Scientist: The target is the flagella synthesis protein FlgN from Vibrionaceae: MSDETLTFEQQLSAQAEDVNALLDVMQAEISAIASRKATDIDALAKQKLALINAIRQRDQFLARCPELAAPSDETKEQIINIQDVLTQCHQQNENNGIALQRAQLSMHKLRNLFQEATGKSEMTYDSEGQASGSRTLGTNIKA

The starting nanobody, numbered sequentially along its chain, is: QVQLQESGGGLVQPGGSLRLSCAASGTTLRNKAMGWYRQAPGKERELVASIVTRPIIYYAESVEGRFTISRDNVKNTLYLQMNSLKPEDTAMYYCRDFRSNSWGQGTQVTVSS

Co-folded model of the target and the binder:
Amino acid sequence: MSDETLTFEQQLSAQAEDVNALLDVMQAEISAIASRKATDIDALAKQKLALINAIRQRDQFLARCPELAAPSDETKEQIINIQDVLTQCHQQNENNGIALQRAQLSMHKLRNLFQEATGKSEMTYDSEGQASGSRTLGTNIKA
Amino acid sequence: QVQLQESGGGLVQPGGSLRLSCAASGTTLRNKAMGWYRQAPGKERELVASIVTRPIIYYAESVEGRFTISRDNVKNTLYLQMNSLKPEDTAMYYCRDFRSNSWGQGTQVTVSS
Repeated sequence: MSDETLTFEQQLSAQAEDVNALLDVMQAEISAIASRKATDIDALAKQKLALINAIRQRDQFLARCPELAAPSDETKEQIINIQDVLTQCHQQNENNGIALQRAQLSMHKLRNLFQEATGKSEMTYDSEGQASGSRTLGTNIKA
Repeated sequence: QVQLQESGGGLVQPGGSLRLSCAASGTTLRNKAMGWYRQAPGKERELVASIVTRPIIYYAESVEGRFTISRDNVKNTLYLQMNSLKPEDTAMYYCRDFRSNSWGQGTQVTVSS
């Protein structure tokens, strides 16, 4: 048995920091989507995935900690706060996904209008009606 | 109110180095996701580097291996160390606080012989 590992409290504090950083990244992501800056969206999505993976790994570790069997009142409050931030993250991530879909649909409609003004757009629309496969929020499990 | 002030830009020869600083007030930079952006003339502003947590750092492909982002929590300052500078790095550089969407006024970096 090791007494030299990170304490449960240190791991819990790190988890709180990571979930708040995830919310920070999602705020930058929604701004990038609104501005339609594809390279920024891709970069922020990679950062979001890295944070989600770190949070998931720590959650698995925390779930095995004996301190959860008889948590102090302070520990219970910390867990509730982490869960609250995670709920905000889930809501923000869903909103970001909706915003990305709407941005892609708006671009699709605008492309059809330009193609109709220049001719033959309807044939192109039927064959090429979507973005390249490099950016799909939530459908490729990147976020 | 979050305020960010960049400094450390200037004129430098190719292969040279500069360290940019971003001093923050109205917030602490501890454990906050922050980024450096740049905008070259006639180009869109682009994310160059960001620091989210200590192990989670992003660099744009064009600067990876040459630039290093770091943070000093005591001085409440974000840094961008730029080594092996190229003329293509010529741009106005901005720091950004992701949560508040606050930006600095920028610092000019010019790389020319």

Colleague: Every structure and binding outcome here is predicted by computation, not measured.

Scientist: Do the binder mutations A33→V, T53→S and R99→K weaken the interaction?

Colleague: No, the predicted interaction tightens, and this variant becomes the parent sequence. In CDR1, V33 keeps alanine's backbone hydrogen bond to target D24 and reaches the hydrophobic target residues V25 and L44. In CDR3, K99 trades arginine's contacts, including a salt bridge to target D24, for a hydrogen bond to target Q27. Binder position 53 stays peripheral. The pose shifts, pairing binder R30 with target E17, so valine's packing is only one plausible contributor.

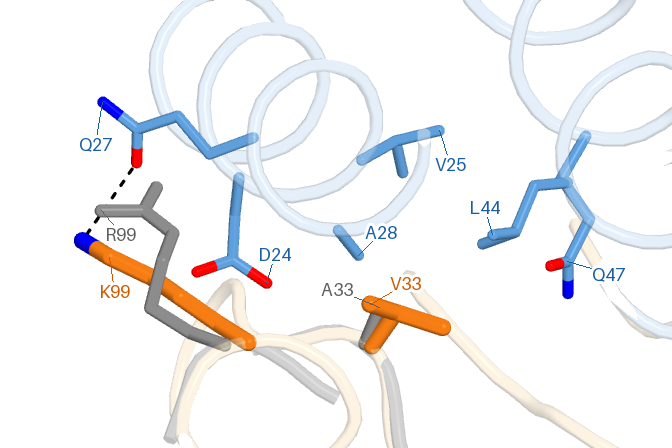
R99→K and A33→V near target D24, V25, Q27 and L44, with the old binder overlaid on the new pose, old side chains gray, new ones orange and target residues blue. Only one of the repeated predictions is pictured each time, with dashes for its possible hydrogen bonds; the discussion ignores those that don't recur across predictions.

Scientist: Up, down or flat: binding after V52→T, S53→T and F98→M?

Colleague: Up, in the prediction, so all three carry forward. Flexible M98 keeps phenylalanine's contact with target L44 and adds target D40. T52 retains target Q47 but gives up A21 and V25, while T53 only grazes the surface. Binder R54 and K99 gain salt bridges to target D18 and D24 respectively, which may contribute.

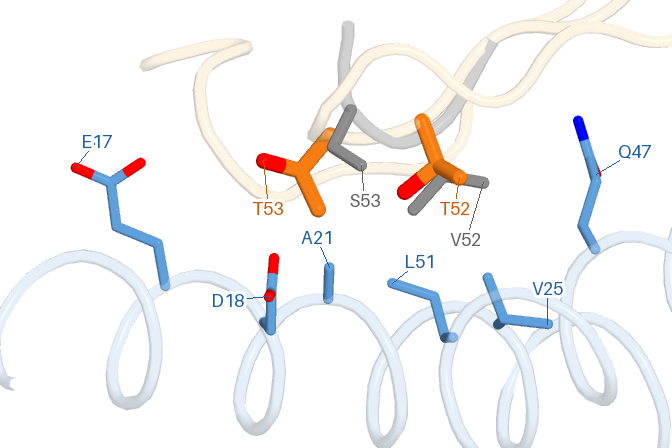
V52→T and S53→T near target A21, V25 and Q47.

Scientist: Is complex formation favoured or disfavoured by N31→L, S50→D and Y58→M?

Colleague: Strongly disfavoured, as modelled, and no reliable pose emerges. In the parent sequence, N31 touches target N20, Y58 rests on target A43, and S50 hydrogen-bonds to target Q47. A charged aspartate may fit serine's site poorly, though it isn't tried alone.

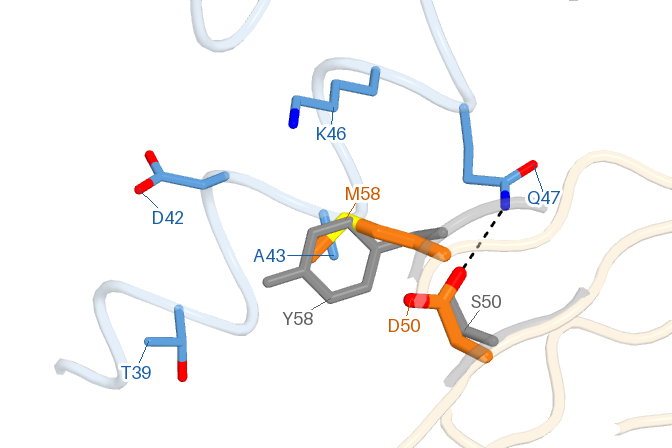
Y58→M and S50→D near target A43, K46 and Q47.

Scientist: Does the variant with N31→M, R54→W and Y58→M outperform the parent sequence?

Colleague: No, it is predicted to underperform badly, with no dependable placement. Tryptophan cannot reproduce R54's salt bridge to target D18, but the residues facing target N20 and A43 change too, leaving the cause open.

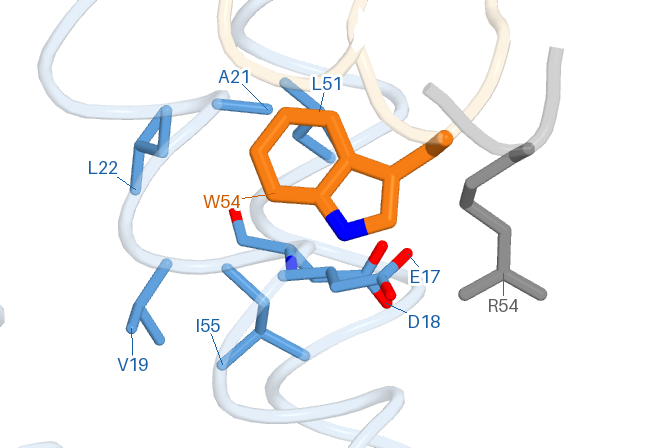
R54→W, overlaid on the earlier pose, near target D18 and L51.

Scientist: Do R54→I, Y58→K and M98→L weaken the interaction?

Colleague: Yes, predicted binding weakens sharply, and the pose is uncertain. Isoleucine removes the charge that pairs with target D18, lysine puts a charge where tyrosine meets target A43, and branched leucine may not match methionine's reach across target D40 and L44.

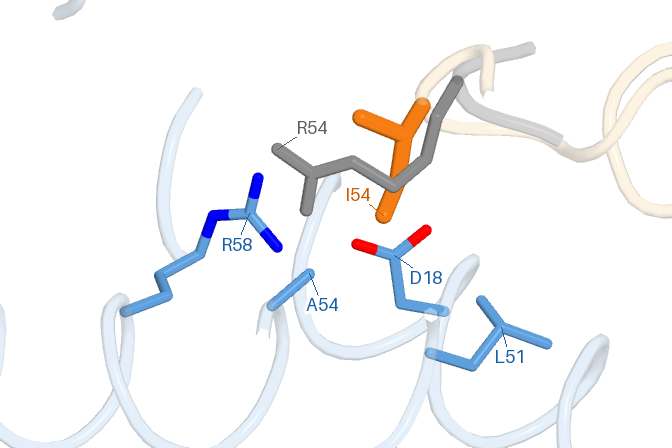
R54→I near target D18, L51, A54 and R58.

Scientist: Is binding up, down or flat after N31→S, Y58→K and K99→R?

Colleague: Far down, by prediction, without a trustworthy pose. Arginine preserves the charge that K99 offers target D24, so suspicion falls more on the shorter side chain by target N20 or the lysine by target A43.

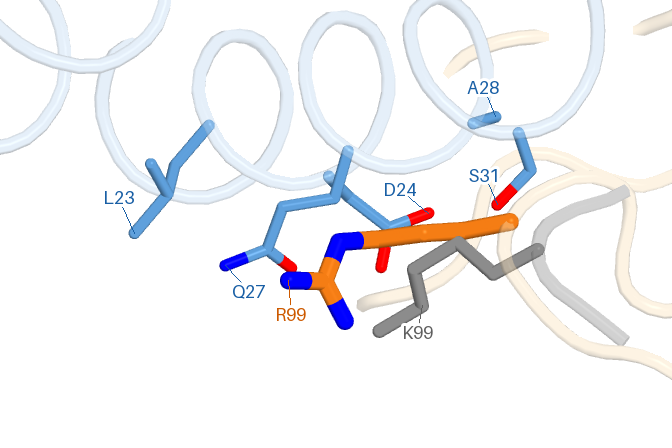
K99→R, overlaid on the earlier pose, near target D24, Q27 and A28.

Scientist: Do R54→E, P55→R and K99→R favour or disfavour complex formation?

Colleague: Neither; predicted formation is about the same, and the parent sequence stays. Binder E54 loses steady contact, but R55 takes over the salt bridge to target D18, where proline contributes no lasting contact. That suggests the positive charge can move one position along. R99 reproduces lysine's contacts with target D24, Q27 and A28.

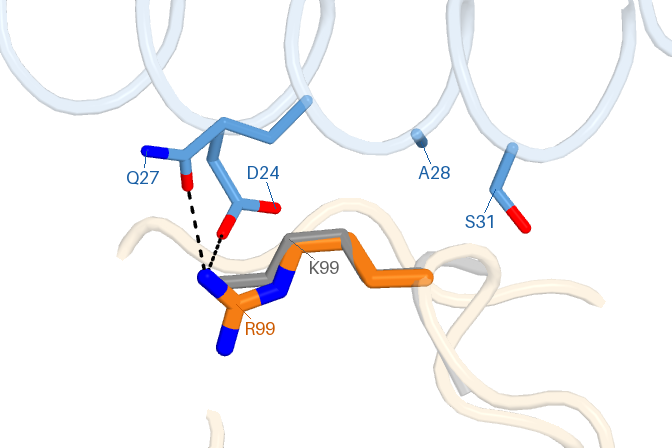
K99→R near target D24, Q27, A28 and S31.

Scientist: Does the variant with R30→L, V33→W and S50→G bind better than the parent sequence?

Colleague: No, it is expected to bind far worse, and its placement is unresolved. Leucine cannot form R30's salt bridge to target E17, and glycine lacks the hydroxyl that bonds to target Q47. Tryptophan is probably too bulky for valine's place against target V25 and L44.

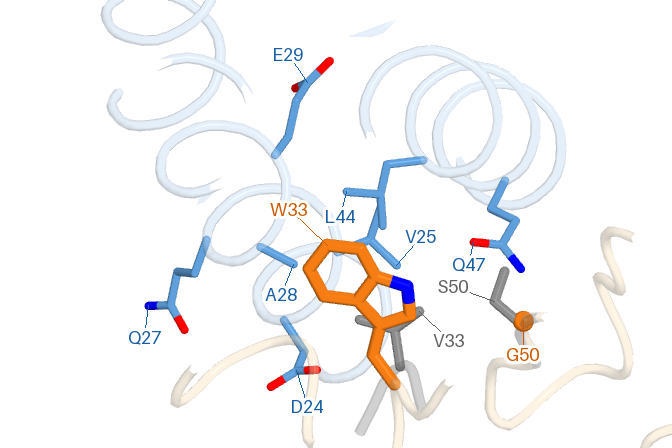
V33→W and S50→G, overlaid on the earlier pose, near target V25, L44 and Q47.

Scientist: Is the interaction weakened by R30→S, V33→A and I56→V?

Colleague: Yes, severely in the prediction, which finds no convincing pose. The charge facing target E17 disappears, and two hydrophobic side chains shrink: V33 against target V25 and L44, and I56 against target A50 and L51. Those losses plausibly add up.

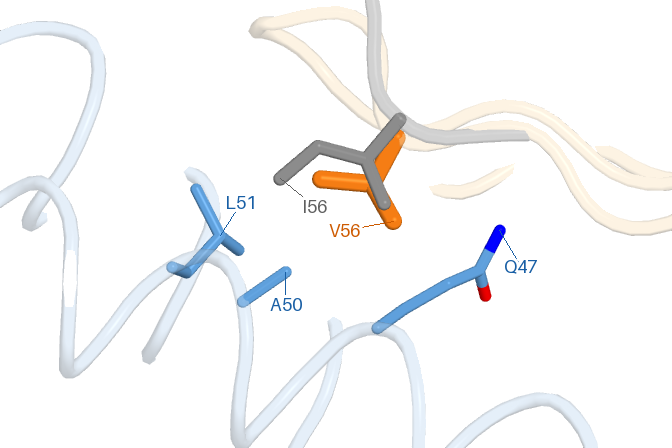
I56→V, overlaid on the earlier pose, near target Q47, A50 and L51.

Scientist: Up, down or flat after N31→F, T53→S and Y58→L?

Colleague: Predicted binding is down. F31 loses asparagine's contact with target N20 and merely brushes target D24, while S53 remains marginal. L58 adds target K46 and Q47 to tyrosine's contact with A43, so touching more residues does not guarantee a better design.

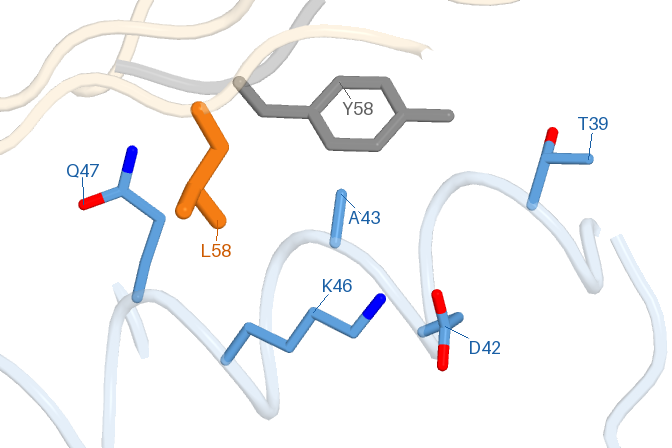
Y58→L near target A43, K46 and Q47.

Scientist: Is the complex favoured or disfavoured by V33→I, I56→L and R96→Y?

Colleague: Heavily disfavoured, as computed, with no settled pose. Tyrosine cannot replace R96's salt bridge to target D40. The other mutations stay hydrophobic, but their altered shapes might fit less well against target V25, L44 and L51.

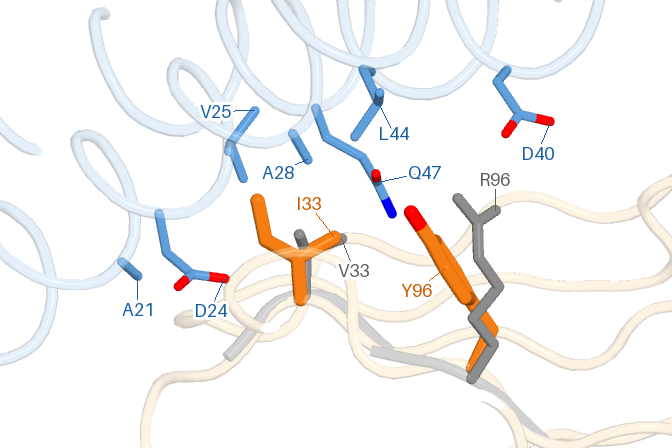
V33→I and R96→Y, overlaid on the earlier pose, near target V25, D40 and L44.

Scientist: Does the variant carrying S50→N, T53→P and I56→V outperform the parent sequence?

Colleague: No, its predicted binding falls far short. N50 and V56 keep the hydrogen bonds to target Q47, and P53 settles against target A21, but V56 no longer reaches target A50. CDR1 also loses its bonds to target E17 and D24 and its contact with L44, suggesting that CDR2 mutations can unsettle the neighbouring loop.

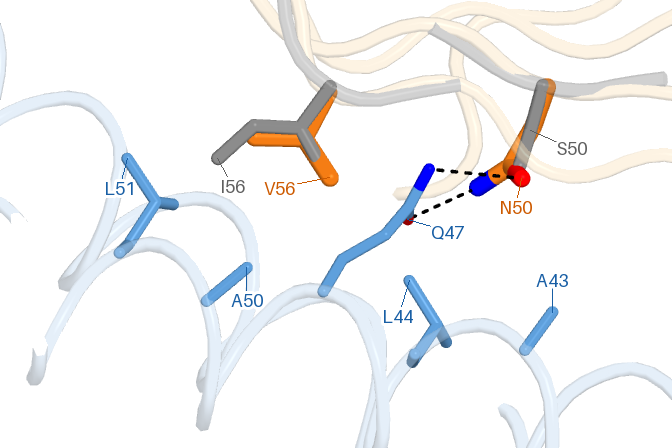
I56→V and S50→N near target Q47, A50 and L51.

Scientist: Do I51→V, R54→K and Y58→S weaken the interaction?

Colleague: Yes, the modelled interaction is much weaker. K54 still touches target D18, but despite its charge it loses arginine's salt bridge, along with the packing against target L51 and A54. Small S58 only skims target A43, and binder position 51 stays peripheral. Sparser CDR2 packing may be responsible.

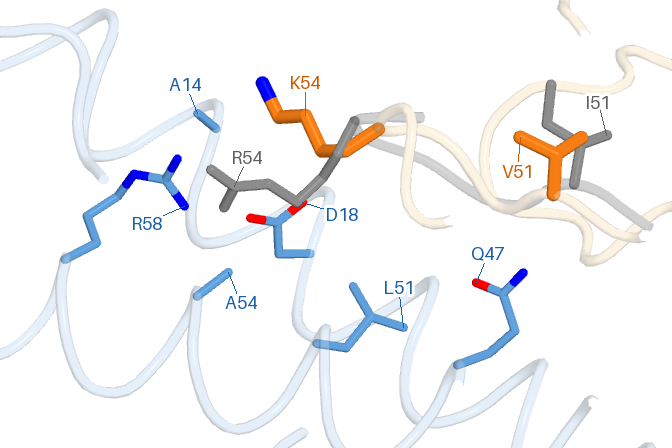
R54→K and I51→V near target D18, Q47, L51 and R58.

Scientist: Does binding go up, go down or stay flat with N31→D, T52→V and Y58→N?

Colleague: Up, as predicted, making this the parent sequence. V52 exchanges threonine's contact with target Q47 for target A21 and V25, nonpolar partners suited to valine. N58 keeps target A43 and adds Q47, while D31 still touches target N20. None of the three can take the credit alone.

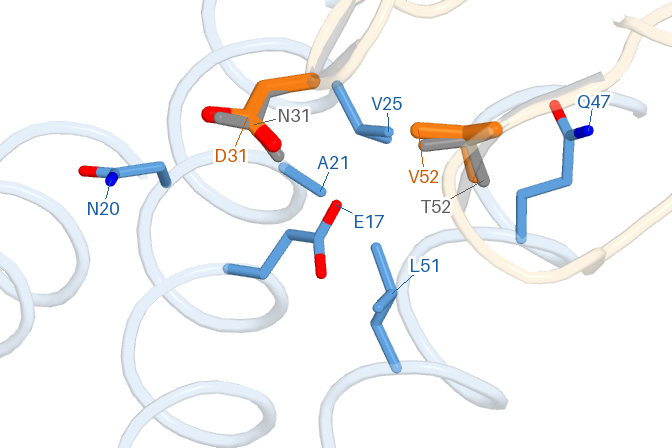
T52→V and N31→D near target N20, A21, V25 and Q47.

Scientist: Is complex formation favoured or disfavoured by V33→Y, I57→K and N58→F?

Colleague: Strongly disfavoured in the prediction, with no credible pose. Tyrosine probably crowds valine's site on target V25 and L44. However, F58 also replaces a small polar residue beside target Q47, and K57 adds charge where isoleucine hardly meets the target.

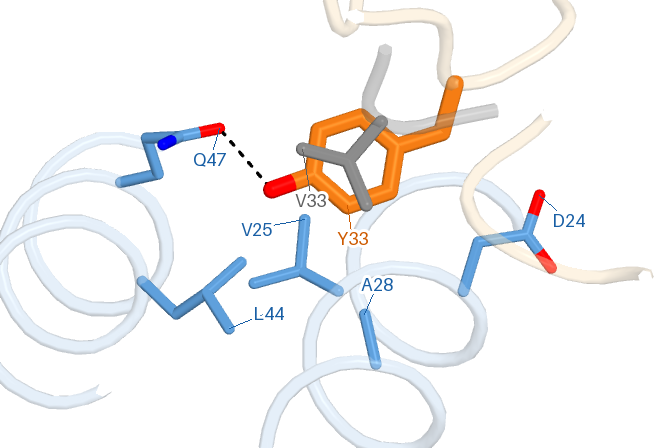
V33→Y near target D24, V25 and L44.

Scientist: Does the variant with R30→K, V33→P and R96→I outperform the parent sequence?

Colleague: No, it is predicted to underperform greatly and cannot be placed reliably. Proline lacks a backbone NH and may disrupt V33's hydrogen bond to target D24. Isoleucine removes the charge paired with target D40, while K30 at least retains the one facing target E17.

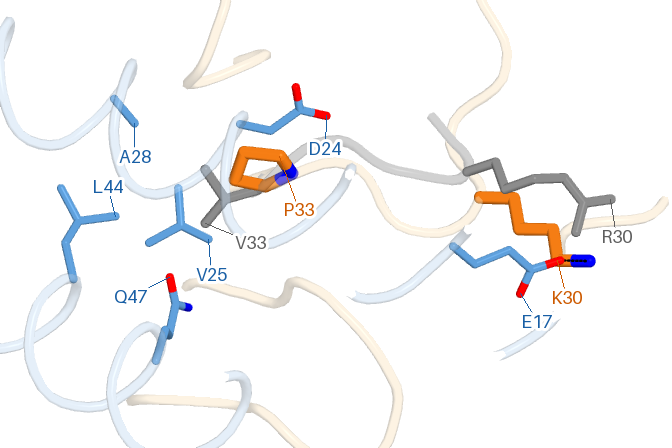
V33→P and R30→K near target E17, D24, V25 and L44.

Scientist: Which design comes out best overall?

Colleague: The one that adds N31→D, T52→V and Y58→N. Its net differences from the start are N31→D, A33→V, Y58→N, F98→M and R99→K, and it is predicted to bind far better, with a confidently modelled interface: QVQLQESGGGLVQPGGSLRLSCAASGTTLRDKVMGWYRQAPGKERELVASIVTRPIINYAESVEGRFTISRDNVKNTLYLQMNSLKPEDTAMYYCRDMKSNSWGQGTQVTVSS

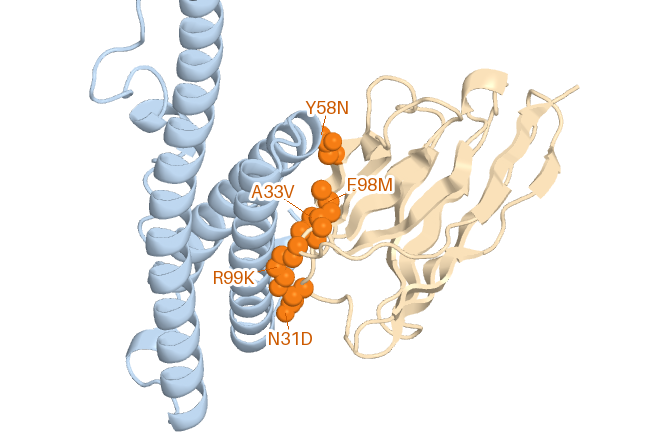
The final complex, with the target pale blue, the binder pale orange and side chains that differ from the start as orange spheres.

Scientist: So what does this target want from a binder?

Colleague: The predictions favour moderately sized hydrophobic side chains against its helices: binder V33 on target V25 and L44, V52 on target A21 and V25, I56 on target A50 and L51, and M98 on target L44. Hydrogen bonds accompany them, from the V33 backbone to target D24, and from S50 and the I56 backbone to target Q47.

Around that core, they favour positive charges facing acidic residues: binder R30 with target E17, R96 with target D40, and K99, or possibly arginine, with target D24. Target D18 takes a CDR2 arginine in earlier designs and a hydrogen bond from binder T53 in the best one, which also has small polar residues at binder positions 31 and 58.

The predictions argue against removing those charge pairs or replacing binder V33, S50 or I56, even conservatively. Because every variant changes several residues together, these preferences for individual positions remain inferences.